Editing a helical minibinder against a bacterial YlbF family regulator

The surface this binder covers on its target, a bacterial YlbF family regulator, is a largely nonpolar face built from helices near the two ends of the chain. The structures and binding effects described here are all computed, and none has been measured.

Target sequence: MTTLSPEIEQAARTLGQALRANPAVQAYLEAAQRVAADPEAADLEKQLYATYEALIARQQKGEQIPREEVEAFYALRDRFFSHPVVQERENALQPLKSLFLEAGVELSAPLGVDYTTLAQKG

Starting binder: SDSDEELFEIFEERFEKEAELFLNFLKKIAKNSDDEELNEKILELGVEALELLYDSLVEKFKNAGDNPKEVVEKFPKDILEFFLVVFEEIQ

The two are predicted to dock like this:
């Protein structure tokens, strides 16, 4: 939930739209679209996401997850990330990944906040 | 009062540092492109957006009434929310 005025929010979105036009960003977005359009890759991603969420929910209930189920999750993850169209997305992400991760850390640190927990406090 | 002025000066120093870090991020993204016109536009939009954010925070401080400390303590959240909207829109 944002407390930004509509004017500031629009300025942020306009800047974000300009950043989307960057060639490296466009290459990533196009590769991501190909993953979503590939039936096998899209199904693997759906399974991976659903399995991950189910495992997290069971851990939150205090369940100890059997080793076999953890290994099955990792096998599903490995199968997904070895898929050719998924590897294309990961390759396109490579030039952006460190910049965005570093920005998140650098921008959060002087503010004295863990930005992953701000949405929970709101 | 003098304590309100000191509080605002601390905020200004922090905002200036955040703005510098954010603009440096935009410059690093620009290095992935030979499109000088786009790169200039990205930086221009970044400066304009940061000025709007700064002016909004200054206005909130001026309108704080009896509780400027409570208002200033929320500024980091506002600044982070601005960054999150930018990052969300890139996706």
């Amino acid at each position: 939930m944002t407390t930004l005025s509509p004017e500031i929010e629009q300025a942020a979105r306009t800047l974000g739209q300009a950043l989307r036009a960057n060639p490296a960003v466009q290459a990533y977005l196009e590769a991501a679209q190909r993953v979503a359009a590939d039936p096998e890759a899209a199904d693997l991603e759906k399974q991976l996401y659903a399995t991950y969420e189910a495992l997290i929910a069971r851990q939150q209930k205090g369940e100890q997850i059997p080793r076999e189920e953890v290994e099955a999750f990792y096998a599903l993850r490995d199968r997904f990330f070895s898929h050719p169209v998924v590897q294309e997305r990961e390759n396109a992400l490579q030039p952006l990944k460190s910049l965005f991760l570093e920005a998140g850390v650098e921008l959060s640190a002087p503010l004295g906040v863990d930005y992953t927990t701000l949405a929970q406090k709101g | 009062s003098d304590s309100d002025e000191e509080l605002f000066e601390i905020f200004e120093e922090r905002f200036e540092k955040e703005a510098e870090l954010f603009l440096n991020f935009l410059k690093k993204i620009a290095k992935n492109s030979d499109d000088e016109e786009l790169n200039e536009k990205i930086l221009e939009l970044g400066v304009e957006a940061l000025e709007l954010l700064y002016d909004s925070l200054v206005e909130k401080f001026k309108n704080a009434g009896d509780n400027p400390k409570e208002v200033v303590e929320k500024f980091p959240k506002d600044i982070l929310e601005f960054f999150l909207v930018v990052f969300e829109e890139i996706q």

The face is lined by target L15, L19, F100 and L107, with polar R13, Q17 and R20 along one side. The binder lays three helices across it. Every edit is to the binder, and each mutant is compared with the parent sequence, meaning the best design so far.

1. L38->I + I90->V is predicted to be harmful. In helix 2, residue 38 goes from resting on target A21 to only grazing it and A18. At the end of helix 3, the shorter valine keeps target L19 and the backbone hydrogen bond to R20, and gains G16 and V25, but loses F100. Looser packing at either site could be responsible, and the parent sequence stays.

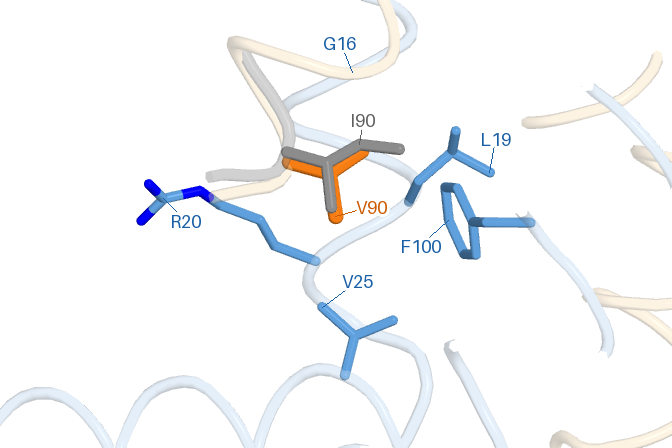
I90->V beside target L19, R20 and F100, with the old side chain gray, the new one orange and target residues blue. Only one of the repeated predictions is pictured each time, with dashes for its possible hydrogen bonds; a bond that most other predictions lack is treated as absent in the text.

2. K28->P + F82->E is far inferior by the score. No reliable binding pose emerges. In the parent sequence, K28 of helix 1 lies against target L99, and F82 of helix 3 covers target L4 and A12. Proline disrupts helices and glutamate is costly to bury, so either edit might suffice.

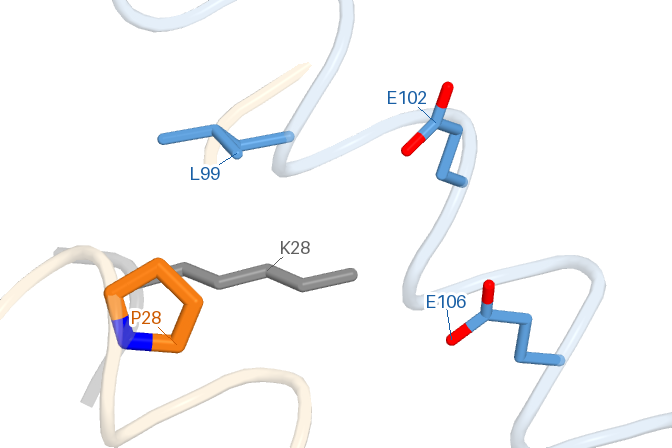
K28->P, overlaid on the parent pose, with target L99, E102 and E106.

3. R14->N + L80->Q is predicted to be very harmful. The model cannot place this mutant with confidence. R14 in helix 1 only brushed target P110, whereas L80 in helix 3 packed against target Y115. Putting a polar amide at that nonpolar contact is the more plausible cause, though the pair does not prove it.

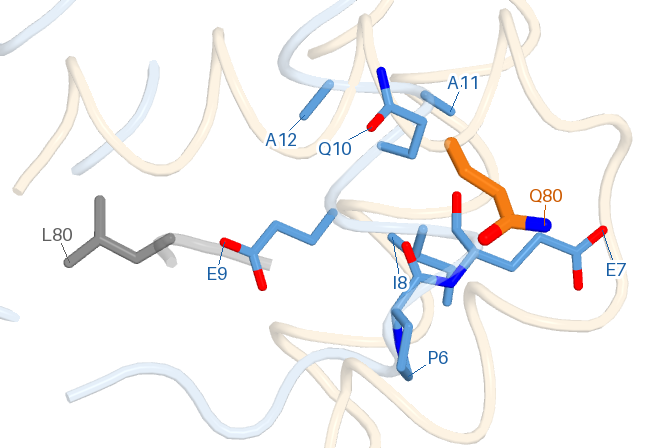
L80->Q, overlaid on the parent pose, with target residues P6 through A12.

4. With V86->G + I90->Y, the mutant is far inferior by the score. Its pose is again uncertain. Both sites are in helix 3, where V86 met target A12 and L15, and I90 met target L19 and F100. Glycine removes packing and weakens a helix, while tyrosine may fit poorly in isoleucine's space.

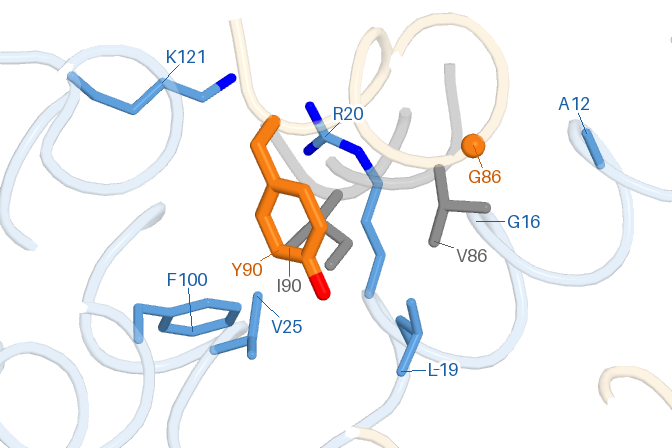
V86->G + I90->Y with target A12, L19, R20 and F100.

5. F25->Y + L38->F is predicted to be strongly harmful. In helix 1, the tyrosine hydrogen-bonds to the backbone of target L99 but gives up F100. F38 adds target A18 to its contact with A21, while nearby binder N32 and S33 lose target A24 and P23. The added bulk may lift this end of the binder.

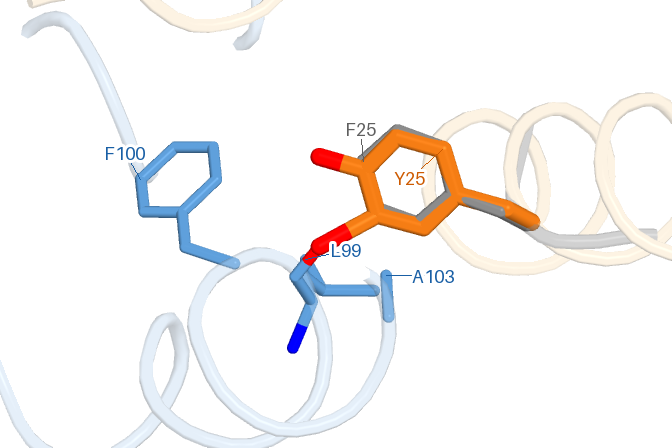
F25->Y with target L99, F100 and A103.

6. L80->F + E81->Q is predicted to be harmless, with no clear gain. F80 still packs against target Y115 and adds a backbone hydrogen bond to it. Its neighbor Q81 keeps target L4 but loses T2 and the hydrogen bonds to T3, which therefore seem dispensable unless F80 compensates. The parent sequence is retained, as it is after any tie.

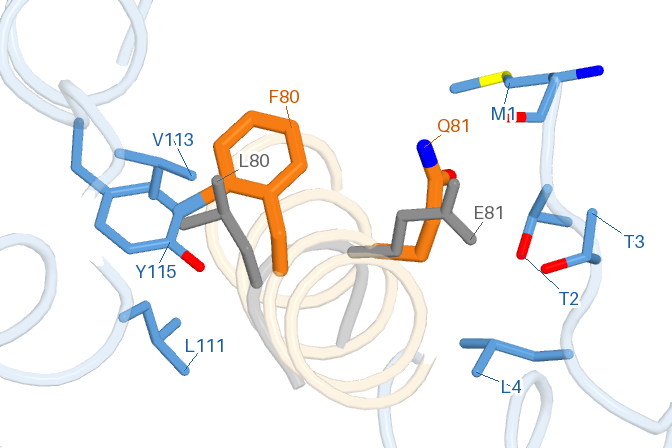
L80->F + E81->Q with target T3, L4 and Y115.

7. E18->M + E88->L ties with the parent sequence by the score. In helix 1, methionine meets the same target L107, P110 and L111 as glutamate did. In helix 3, E88 only skimmed target R13, and leucine finds no lasting partner. The extra hydrophobicity apparently covers little new surface.

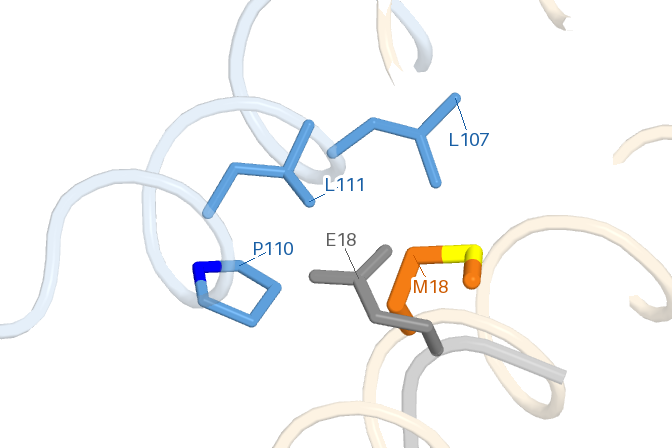
E18->M with target L107, P110 and L111.

8. The pair E18->Q + E81->Q is predicted to be harmless but no improvement. Q18 trades packing on target L107 for a hydrogen bond to its backbone, keeping P110 and L111. Q81 once more loses its bonds to target T3. Neither position appears to need a negative charge.

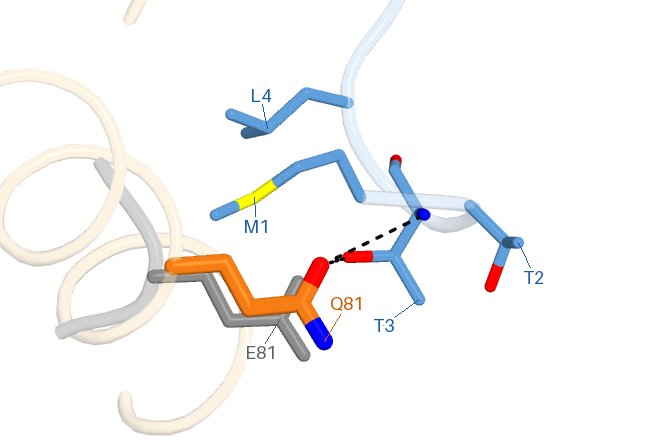
E81->Q with target M1, T2, T3 and L4.

9. L45->T + I90->Y is inferior by the score. T45 in helix 2 still touches target T14 and L15, although threonine is smaller and less suited to a helix. Y90 keeps target F100 but loses L19 and the backbone bond to R20, and binder E89 loses its hydrogen bond to target Q17. All three mutants lacking I90 have fared worse, suggesting that its shape matters, but each carried a second edit.

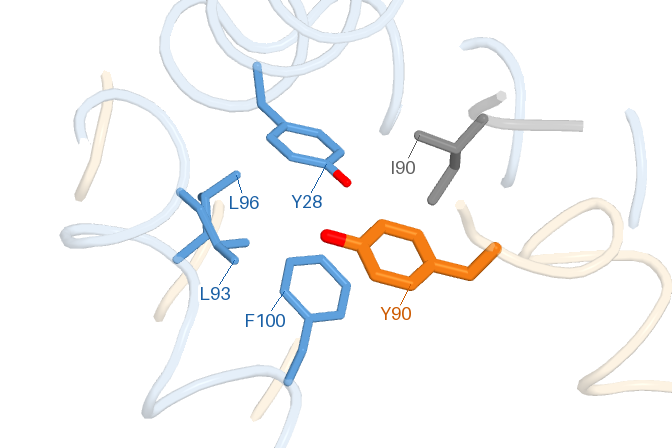
I90->Y, with the old binder overlaid on the new pose, near target Y28, L93, L96 and F100.

10. For R14->N + D78->E, the predicted effect is harmless and essentially neutral. N14 only brushes target Y115, and the longer E78 in helix 3 loses the hydrogen bond to target T3. Since R14->N is tolerated here, L80->Q becomes the likelier cause of the loss in mutant 3.

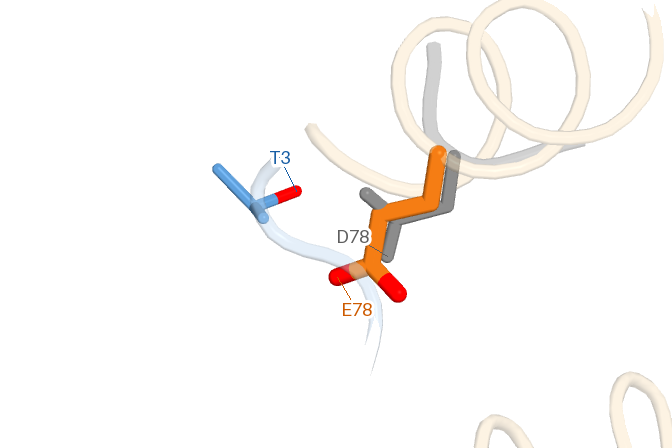
D78->E with target T3.

11. L80->F + V85->I is level with the parent sequence by the score. F80 reaches target L118 as well as Y115, and I85, also in helix 3, adds target E9 to A12 and R13. Binder F82 meanwhile loses target L4. Both larger nonpolar side chains seem to fit, without any net benefit.

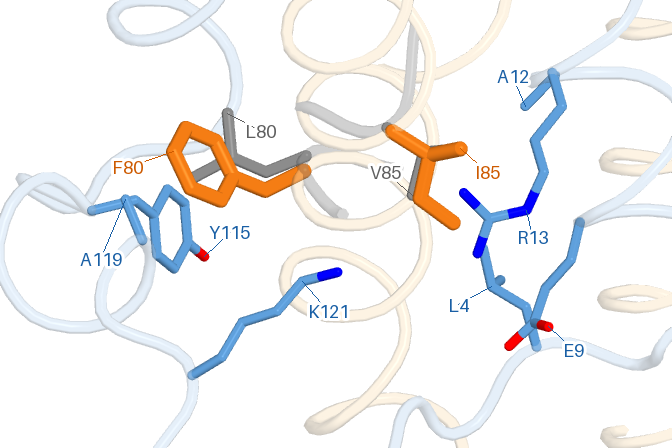
L80->F + V85->I with target E9, A12, R13 and Y115.

12. R14->A + F83->Y is predicted to be harmless, leaving binding about unchanged. The small A14 settles against target D114 and Y115, and Y83 in helix 3 keeps the ring's contact with target L107. New salt bridges join binder E6 to target K121 and binder K28 to target E106. They may count for little because water competes for exposed charges, or lost packing on target P110 and A24 may offset them.

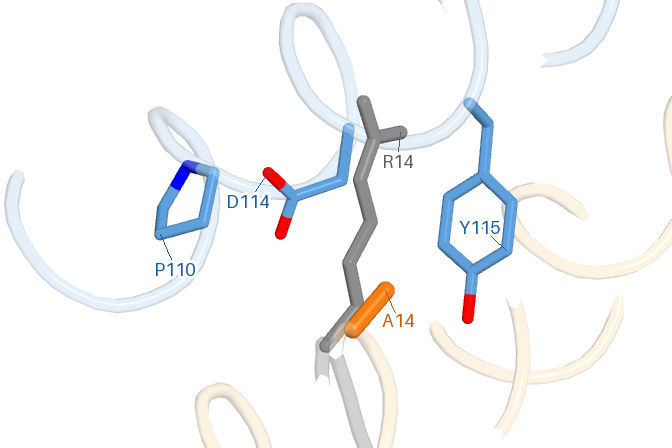
R14->A with target P110, D114 and Y115.

13. E81->L + F87->Q is predicted to be helpful, and the mutant becomes the parent sequence. L81 gives up the hydrogen bonds to target T3 and packs against M1, T2 and L4. Further along helix 3, Q87 keeps target F100, releases L107 and hydrogen-bonds to Y115.

The binder also seems to settle differently. Its P76 and K77 gain target P110 and L111 as E18 loses them, and its L80 now meets target S108 and L118. Leucine plausibly suits the nonpolar target L4, and glutamine can both pack and bond to a tyrosine, but the credit cannot be divided between the edits.

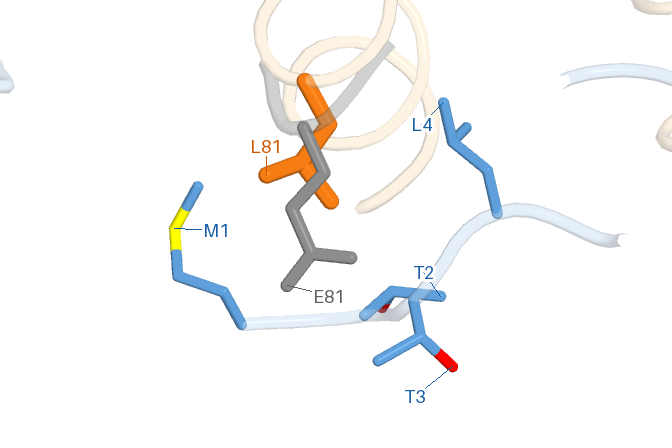
E81->L with target M1, T2, T3 and L4.

14. Against this new parent sequence, L80->M + L81->I is inferior by the score. M80 keeps target S108 but exchanges L118 for G104, and I81 holds only target L4. Binder P76 and K77 lose their grip on target P110 and L111. Both edits preserve hydrophobicity, so shape probably matters here, and both leucines stay.

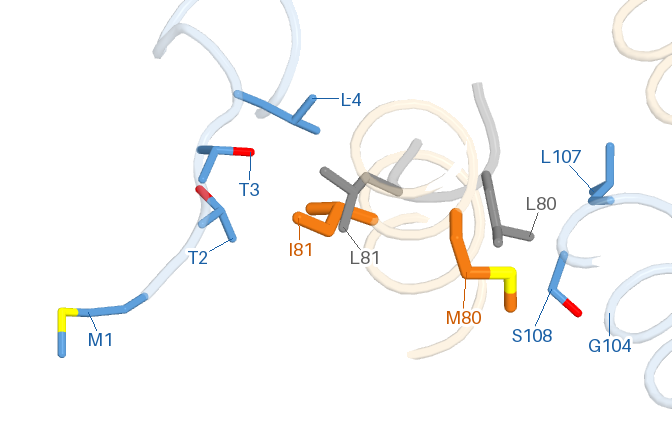
L80->M + L81->I with target L4, G104 and S108.

15. A30->M + I42->R is predicted to be severely harmful. No dependable pose is found. A30 in helix 1 was only marginally in contact with target N22, but I42 in helix 2 sat on target A18 and L19. A long, charged arginine on that nonpolar patch is the likelier problem.

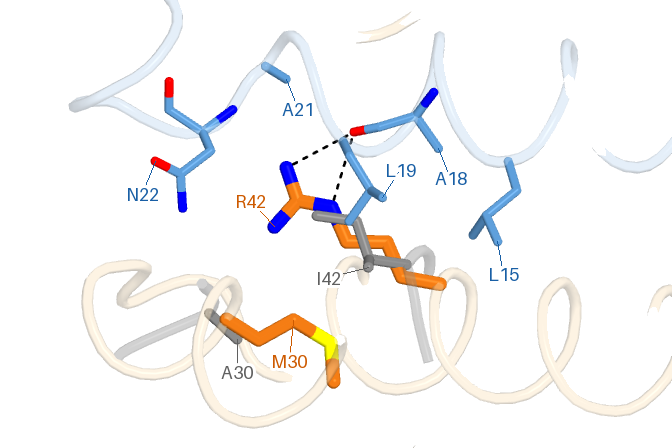
A30->M + I42->R with target A18, L19 and N22.

16. L21->I + A30->M is superior by the score and is carried forward as the parent sequence. In helix 1, I21 keeps leucine's contact with target E106 and adds L107, perhaps because its branched side chain fits more closely. M30 hardly touches target N22, and binder N32 and V86 lose target A24 and L15, so the contacts explain the gain only in part. The acceptance of M30 also points to I42->R as the trouble in mutant 15.

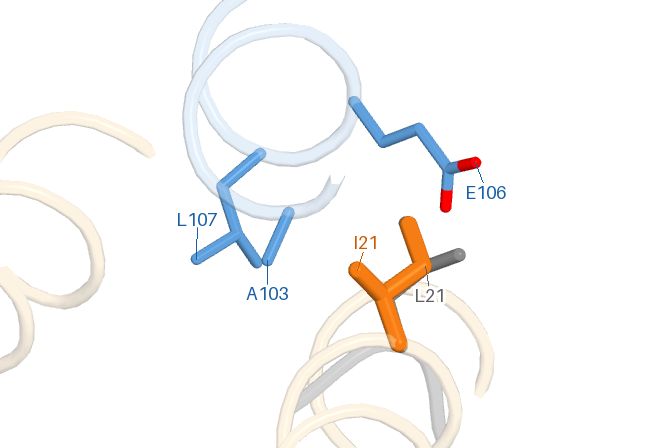
L21->I with target A103, E106 and L107.

17. L45->F + F83->M is predicted to be harmless, without an advantage, so the parent sequence stands. F45 adds target A18 to T14 and L15. M83 keeps target F100 and L107 but loses A103, G104 and Y115, while binder I79 and L80 move onto target L107. Gains and losses in packing may roughly cancel.

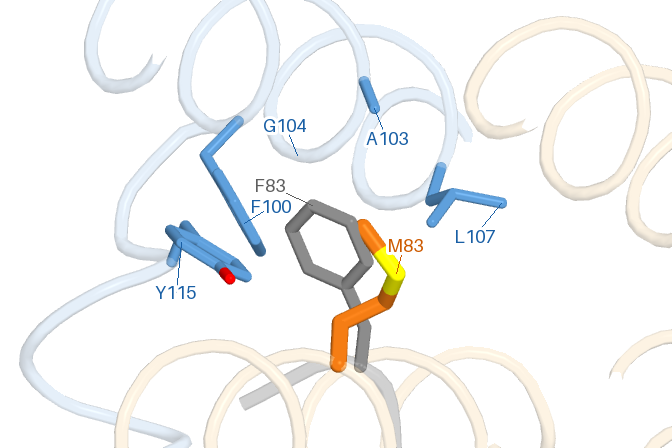
F83->M with target F100, A103, G104, L107 and Y115.

The best design overall is mutant 16, which carries L21->I + A30->M + E81->L + F87->Q. It is far superior to the starting binder by the score, and its interface is modelled with confidence.

Final binder: SDSDEELFEIFEERFEKEAEIFLNFLKKIMKNSDDEELNEKILELGVEALELLYDSLVEKFKNAGDNPKEVVEKFPKDILLFFLVVQEEIQ

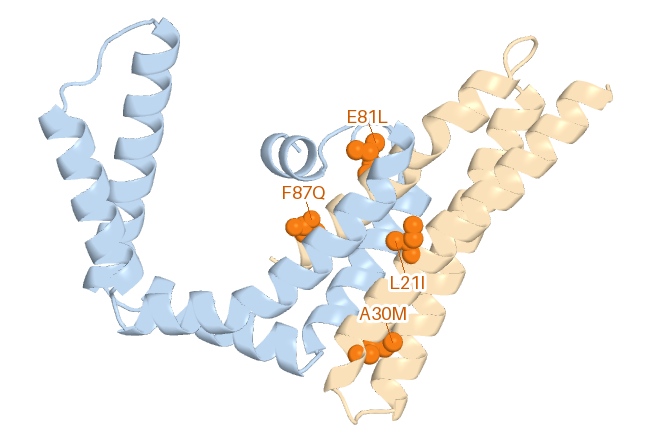
The final complex, with the target pale blue, the binder pale orange and the side chains that differ from the start as orange spheres.

The predictions favor well-fitted nonpolar side chains over both halves of this target's face. Binder F22, L26, I29, I42, L45 and I90 cover the patch around target L15 and L19, while binder I21, F25 and F83 cover the stretch from target L99 to L107. Leucine is favored at binder 81, against target L4, and position 80 appears to need a nonpolar residue such as leucine or phenylalanine. Polar groups belong where they have partners, with binder Q87 at target Y115 and binder E89 at target R13 and Q17. Binder positions 14 and 18 are permissive, and hydrogen bonds to target T3 appear unnecessary.

Because every edit was tested in a pair, the cautions are inferences. The predictions disfavor charged or polar replacements at binder 42, 45, 80 and 82, proline at 28 or glycine at 86 within the helices, and the changes of shape tried at F25, L38 and I90.